Engineer: The target is a GreA/GreB family elongation factor from an unclassified Jatrophihabitans, possibly just one domain of it. Its sequence is: MTMIVPSLSPSAHAALAARLEDLQAQRTQTAIESIPPGGSGDAADHAGNVEALIRLGELDARIAALQVQLQAPITEAPAAQVAEIGSLVTLRFSDDDEDQQFLIGLVEQAAPGVEVITPTSPLGAVLLGAQPGDELTYRVASGASMTVTLLEIAG

The starting design, a 94-residue minibinder, is: MSEKEKKLEEIRKLAKEIEKELNEKYKKLNWRIEIEVYDAGSYGFVIYVSLKHKKKDIYKEFPIWVESNVSLEEIRKNVTRMVDIFIGDLEKNQ

Co-folded model of the target and the binder:
């Protein structure tokens, strides 16, 4: 089985960069919380400090992984308007009256404001090659058939 | 209790309800679903979902980012949909 090599549309790159900035802010705040205060009144017990240090380690690992992902090549917009790996697509599910935006990509590309559909999922598979206006059907593992309309491909 | 802390508690209560519902929905397919909610600073919240197969060596974890002002109904729909999508992927690509 061939592994999918990640690439990023400009929109996906921007979303991952925003995630990196958010993680770096979280790391800064978590580092402040790991320092025992000399005064009264907050999370300065022993268990709290250990938990903050564990979170710092987890944040550092995530930050490093995201920095590597951001080195992925940025794919220019395609000449044809079809959904492909790296596309940011706007979908309307038949059971919902709100539009939702998704990146077609790897789960590790999820970021604040960017949800991911993997291209190997039933939904992802029907999206590949689809054009705005297409109505697509896929099946969830529980057995139900779902319908979605591809509204837009950002680019 | 701050407004953010109250919302976090509400989302955590909802997450337990969703967790129970999804575990029942996917019980016959042997999935165990766990959901945890964390404060995501100025963005809002992050919901981490883990999917573990009870009989195969399959594990997946993914985040769902939610803004501070998102409704509980939108959270429920979004979490349920993302679990359906990722379980569908894992079932298809054994």
């Amino acid at each position: 089985m061939t592994m999918i090599v990640p690439s990023l549309s400009p929109s996906a790159h921007a979303a991952l960069a925003a995630r990196l900035e958010d993680l770096q802010a979280q790391r800064t705040q978590t580092a402040i919380e790991s320092i025992p205060p000399g005064g009264s009144g907050d999370a300065a017990d022993h268990a709290g400090n250990v938990e903050a240090l564990i979170r710092l380690g987890e944040l550092d690992a995530r930050i490093a992984a995201l920095q590597v992902q951001l080195q992925a090549p940025i794919t220019e917009a395609p000449a044809a308007q079809v959904a492909e790996i790296g596309s940011l697509v706007t979908l309307r599910f038949s059971d919902d009256d709100e539009d939702q935006q998704f990146l077609i990509g790897l789960v590790e590309q999820a970021a604040p404001g960017v949800e991911v559909i993997t291209p190997t999922s039933p939904l992802g598979a029907v999206l590949l090659g689809a054009q705005p206006g297409d109505e697509l059907t896929y099946r969830v593992a529980s057995g139900a058939s779902m319908t979605v309309t591809l509204l837009e491909i950002a680019g | 209790m701050s407004e953010k802390e109250k919302k976090l508690e509400e989302i955590r209560k909802l997450a337990k309800e969703i967790e129970k519902e999804l575990n029942e929905k996917y019980k016959k397919l042997n999935w165990r679903i766990e959901i945890e909610v964390y404060d995501a600073g100025s963005y809002g919240f992050v919901i981490y979902v883990s999917l573990k197969h009870k009989k195969k060596d399959i594990y997946k974890e993914f985040p769902i980012w939610v803004e501070s002002n998102v409704s509980l109904e939108e959270i429920r729909k979004n979490v349920t949909r993302m679990v359906d999508i990722f379980i569908g992927d894992l079932e298809k690509n054994q």

Where is the site?

Analyst: It spans helices, strands and loops, mostly in the target's C-terminal half. Every structure and outcome here is a computer prediction, untested by experiment. The starting design has no reliable pose on the target, so its contacts are unknown. It is our first reference, the best design so far, on which each round builds.

Engineer: Begin with R81D, in the binder's second helix. Is this variant predicted to bind more tightly than the reference?

Analyst: No, predicted binding is weaker. The swap reverses a charge, but there is still no pose to explain the result.

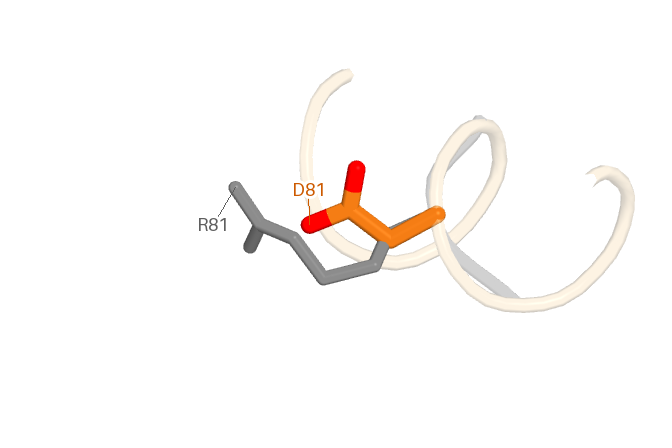
R81D, with no target residue near enough to draw; close-ups show old side chains in gray, new ones in orange and target residues in blue. Throughout, dashed lines are the polar contacts of just the one model drawn; the description keeps to bonds found in a majority of the models.

Engineer: Tell me whether K77I, in the same helix, gains or loses affinity.

Analyst: It loses predicted affinity. A greasy side chain replaces a charged one, and the binder's placement remains uncertain.

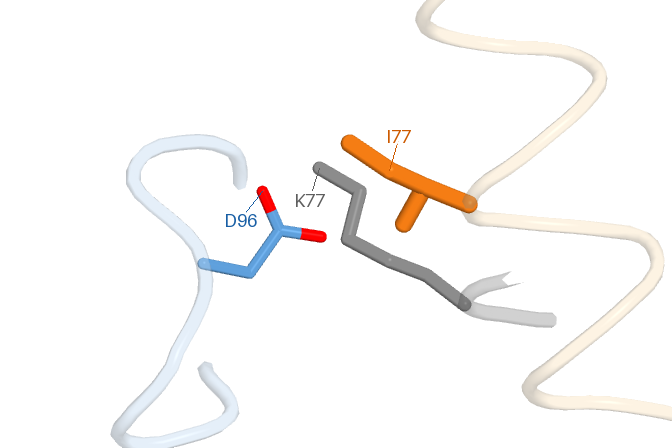
K77I, shown with target Asp96.

Engineer: What does W65F, in the binder's third strand, do to the strength of the complex?

Analyst: It weakens the modelled complex. Phenylalanine offers a smaller ring, though without a dependable pose I can't tie that to a contact.

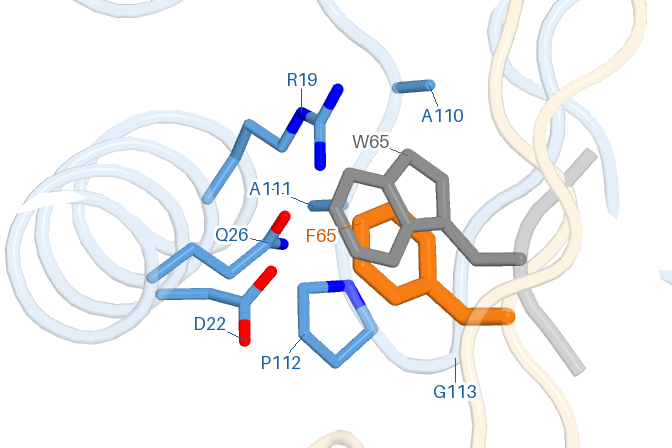
W65F, with target residues including Ala110, Ala111 and Pro112.

Engineer: Does I64K, next door, bind more tightly?

Analyst: No, it is predicted to bind more weakly, again with no settled pose. Lysine may suit the strand less well than isoleucine. The starting design remains the reference.

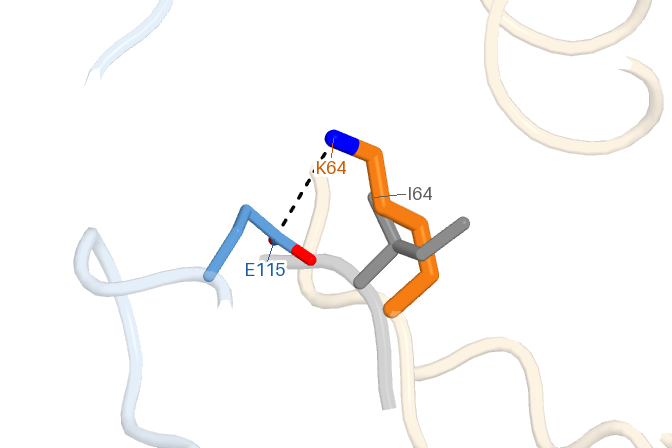
I64K, shown with target Glu115.

Engineer: Does F86Y, in the second helix, gain or lose affinity?

Analyst: It gains predicted affinity and becomes the reference. A credible pose appears, with binder Tyr86 resting against target Val107 and hydrogen bonding to the backbone of target Val116. The added hydroxyl probably helps fix the ring in place.

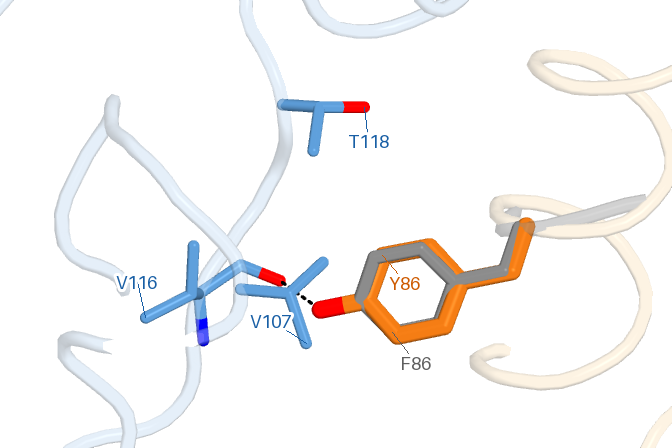
F86Y, with target Val107, Val116 and Thr118.

Engineer: Binder Asp89, further along that helix, hydrogen bonds to target Thr118, Thr120 and the Ser121 backbone. What does D89E do to the complex?

Analyst: It weakens it in the prediction, and the pose becomes unreliable. The charge is the same, so the extra carbon likely pushes the carboxylate out of register with this loop. We keep aspartate.

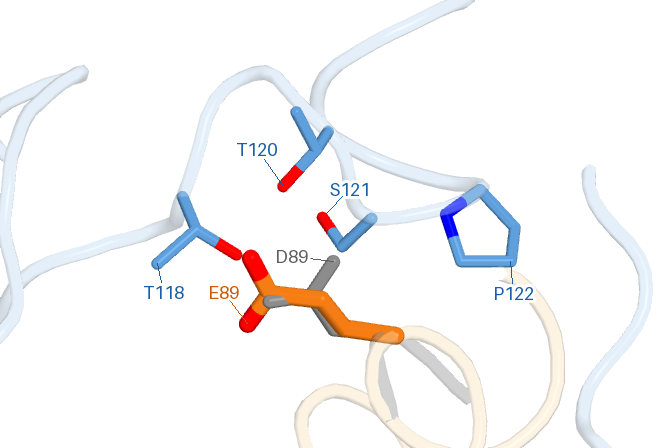
D89E, overlaid beside target Thr118, Thr120, Ser121 and Pro122.

Engineer: Next come W65V and R81F together. Binder Trp65 lies against target Ala111 and Pro112. Binder Arg81 leans on target Phe93, forms salt bridges with Asp95 and Asp96, and hydrogen bonds to Gln100. Does the pair bind more tightly?

Analyst: No, predicted binding is far weaker, with no trustworthy pose. Valine covers much less surface, and phenylalanine cannot pair with acids. Either could be responsible, and neither is kept.

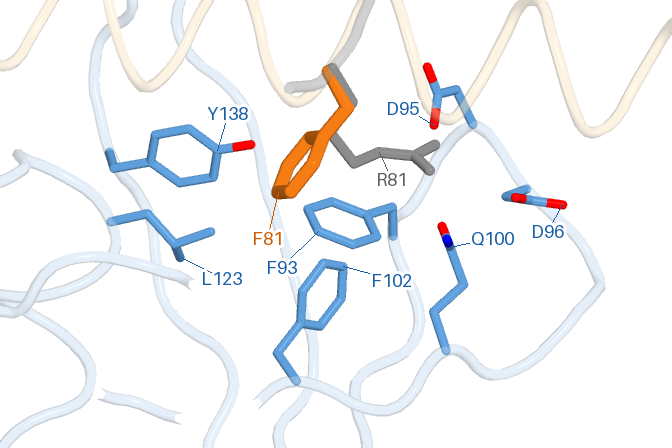
R81F, overlaid near target Phe93, Asp95, Asp96 and Gln100.

Engineer: Binder Leu29, in the first helix, touches target Ala141, and Tyr86 has its contacts with target Val107 and Val116. Does L29M with Y86Q gain or lose affinity?

Analyst: It loses a great deal of predicted affinity, along with a definite pose. Glutamine can hydrogen bond but lacks a ring, a plausible cause, although the methionine may contribute. The reference stands.

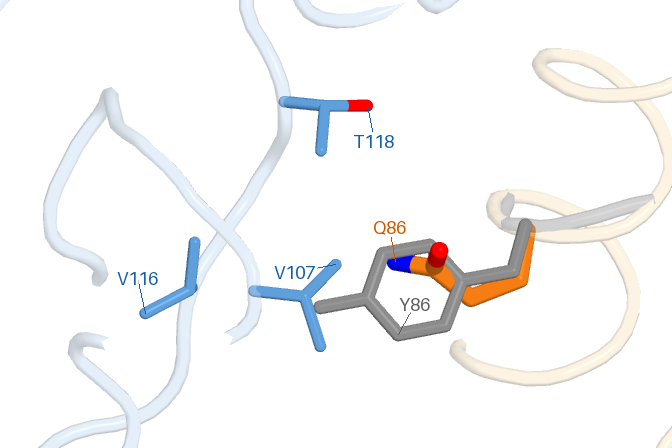
Y86Q, overlaid near target Val107, Val116 and Thr118.

Engineer: Binder Lys60, in the third strand, makes no lasting contact with the target. What does K60L do to the complex?

Analyst: It greatly strengthens the modelled complex and becomes the reference. Leu60 settles against target Val107, and binder Lys92 gains a hydrogen bond to the backbone of target Thr120. Replacing a long, mobile cation with a side chain that fits against the valine may seat the whole binder better.

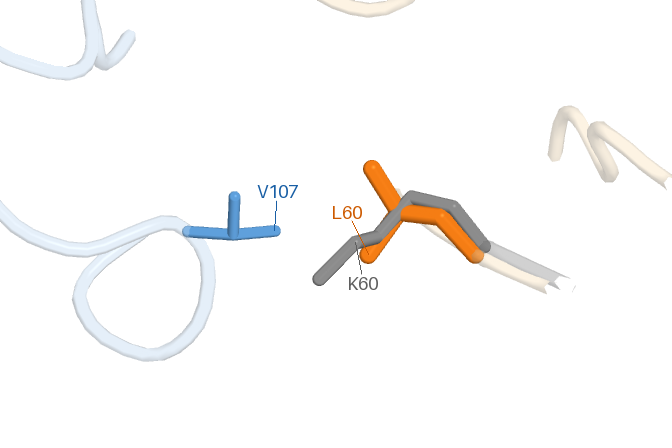
K60L, shown with target Val107.

Engineer: Trp65 still covers target Ala111 and Pro112. Does W65I, by itself, bind more tightly?

Analyst: No, predicted binding is much weaker, so tryptophan stays. Ile65 reaches only target Pro112. Binder Met82 picks up target Glu115, but binder Tyr43 loses its hydrogen bond to the target's Gly113 backbone, and binder Pro63 leaves target Ala110. The broad ring seems to position its neighbours along this loop.

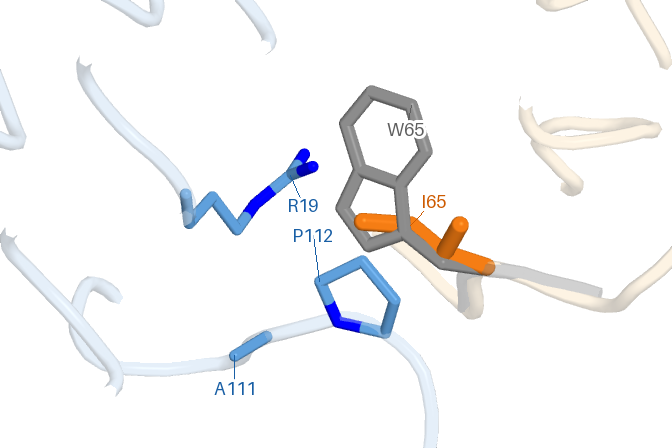
W65I, overlaid with target Arg19, Ala111 and Pro112.

Engineer: Binder Met82, in the second helix, sits against target Phe102. Does M82E gain or lose affinity?

Analyst: It loses predicted affinity heavily, and the pose is no longer dependable. A carboxylate is probably costly beside an aromatic ring and near target Glu115. We keep methionine.

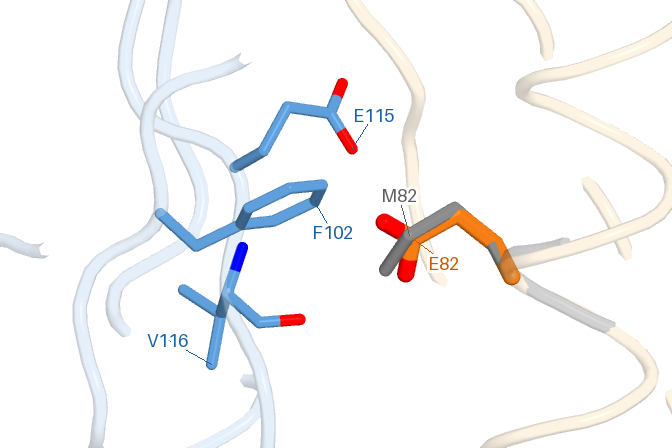
M82E, overlaid near target Phe102, Glu115 and Val116.

Engineer: In the same helix, binder Glu74 is close to the like charges of target Asp96, Asp97 and Glu98, while binder Ile87 grazes target Ala141. What do E74R and I87V together do?

Analyst: They strengthen the predicted complex greatly, and both enter the reference. Arg74 forms salt bridges with target Asp96 and Glu98, while Val87 still only grazes Ala141. Binder Ser42, Tyr43 and Glu67 gain contacts with target Gly57, Ala61 and Arg62 respectively, though binder Lys77 loses a hydrogen bond to the target's Asp95 backbone. Turning repulsion into attraction is the likely explanation, but neither swap is assessed alone.

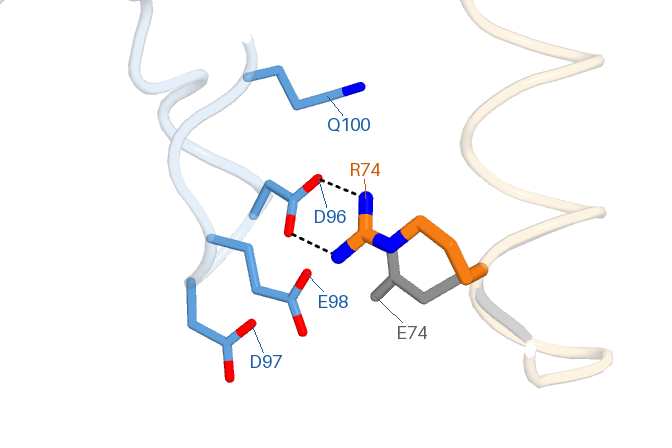
E74R, overlaid with target Asp96, Asp97, Glu98 and Gln100.

Engineer: Binder Tyr43, in the second strand, touches target Ala61, Arg62 and Pro112 and hydrogen bonds to the Gly113 backbone. Does Y43F bind more tightly?

Analyst: No, predicted binding is essentially unchanged, and the reference keeps tyrosine. Phe43 retains the packing without the hydrogen bond, which suggests the ring does most of the work here.

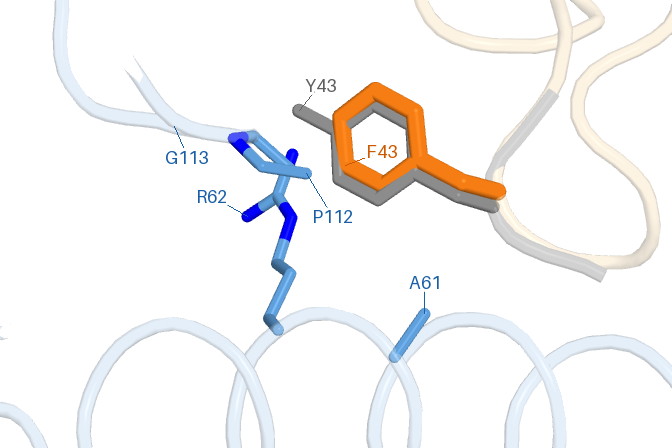
Y43F, with target Ala61, Arg62, Pro112 and Gly113.

Engineer: Binder Pro63, in the third strand, meets target Ala110, and binder Ile85, in the second helix, nestles against target Ile117 and Leu123. Does P63E with I85M gain or lose affinity?

Analyst: It loses much of its predicted affinity and is dropped. Glu63 finds no stable partner, and Met85 keeps target Ile117 but trades Leu123 for Ser121. Binder Arg74 and Lys77 gain hydrogen bonds, but binder Tyr86 and Asp89 lose theirs to the target backbone, and binder Tyr43 leaves target Ala61. Poorer nonpolar fit may shift the interface, though I can't apportion that between the swaps.

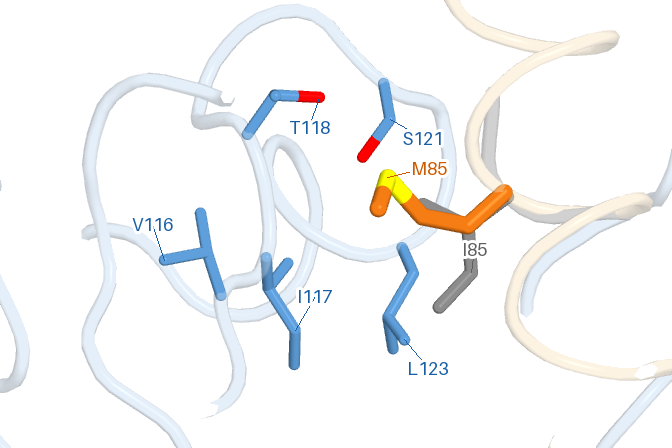
I85M, with target residues including Ile117, Ser121 and Leu123.

Engineer: Binder Ser68, in a loop, just brushes target Glu58. What does S68N do to the complex?

Analyst: Nothing notable in the prediction, so serine stays. Asparagine makes the same glancing contact, as one might expect from a small polar swap at the rim.

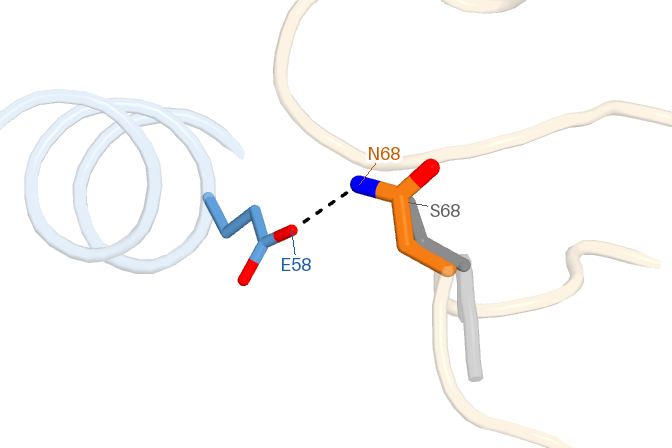
S68N, shown with target Glu58.

Engineer: Binder Leu60 rests on target Val107. Does L60E bind more tightly?

Analyst: No, predicted binding is about the same, and leucine is retained. Glu60 also lies against the valine, presumably using its carbon stem. So the earlier gain at this position may owe more to fit, or to removing lysine's charge, than to greasiness.

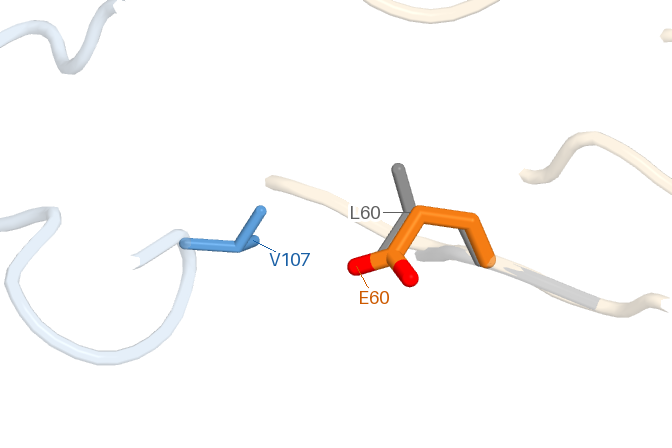
L60E, overlaid with target Val107.

Engineer: Met82 now only skims target Phe102, Glu115 and Val116, while Asp89 holds the target's Thr118, Thr120 and Ser121. Does M82L with D89M gain or lose affinity?

Analyst: It suffers a large predicted loss and is set aside. Leu82 skims the same residues. Met89 touches target Thr118 and Ser121 but makes none of aspartate's hydrogen bonds. Binder Ile85, Tyr86 and Lys92 also lose their packing against target Ile117, Thr118 and Pro122 respectively. I suspect position 89, given the D89E result, but this pair doesn't isolate it.

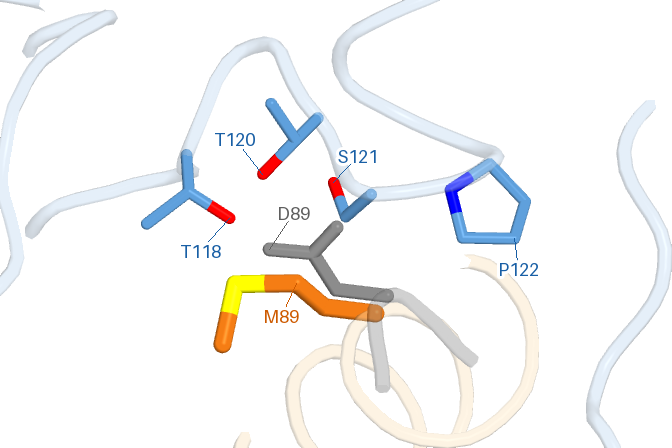
D89M, with target Thr118, Thr120, Ser121 and Pro122.

Engineer: With Leu60 still against target Val107, what does L60H do to the complex?

Analyst: It weakens the modelled complex. His60 hardly reaches the valine, perhaps because its rigid ring cannot adopt the fit available to leucine or glutamate.

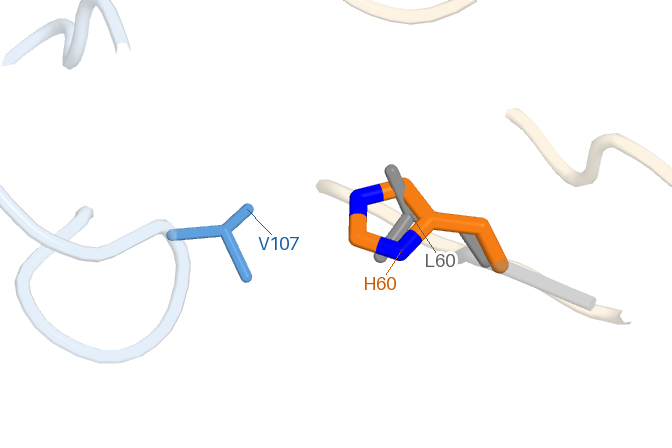
L60H, overlaid with target Val107.

Engineer: Which design is best overall?

Analyst: The reference carrying F86Y, K60L, E74R and I87V. It has a confidently modelled interface and is predicted to bind far better than the start. Its sequence is: MSEKEKKLEEIRKLAKEIEKELNEKYKKLNWRIEIEVYDAGSYGFVIYVSLKHKKKDIYLEFPIWVESNVSLERIRKNVTRMVDIYVGDLEKNQ

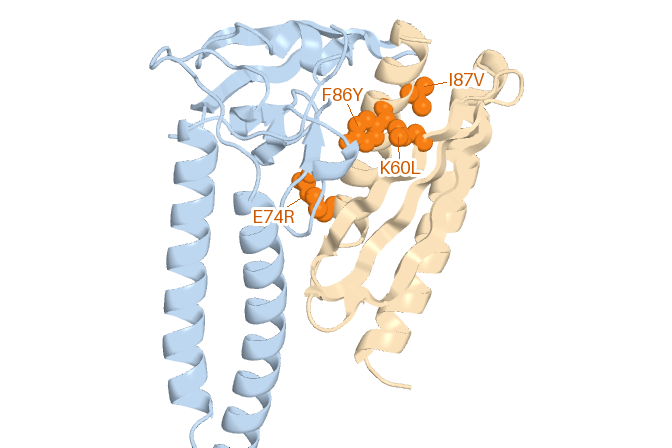
The final complex, with the target in pale blue, the binder in pale orange and side chains that differ from the start as orange spheres.

Engineer: So what does this target want from a binder?

Analyst: The predictions favor a second helix that matches its chemistry to each patch it crosses. Positive side chains at binder positions 74, 77 and 81 face the target's acidic loop from Asp95 to Glu98. Binder Ile85 supplies nonpolar packing against target Ile117 and Leu123. Binder Tyr86 offers a ring to target Val107 and a hydrogen bond to the Val116 backbone. At binder position 89, the short aspartate suits target Thr118, Thr120 and Ser121.

On the binder's strands, they favor tryptophan at 65 over target Ala111 and Pro112, and an aromatic ring at 43, with the hydroxyl optional. Position 60 needs to fit against target Val107, as leucine and glutamate do and lysine and histidine do not. Serine and asparagine serve equally at 68.

The predictions argue against shrinking Trp65, lengthening Asp89, or placing an acid at 82 or 81. An acid at 74 also looks unfavorable, and Pro63 and Ile85 look worth keeping, though those inferences rest on paired swaps.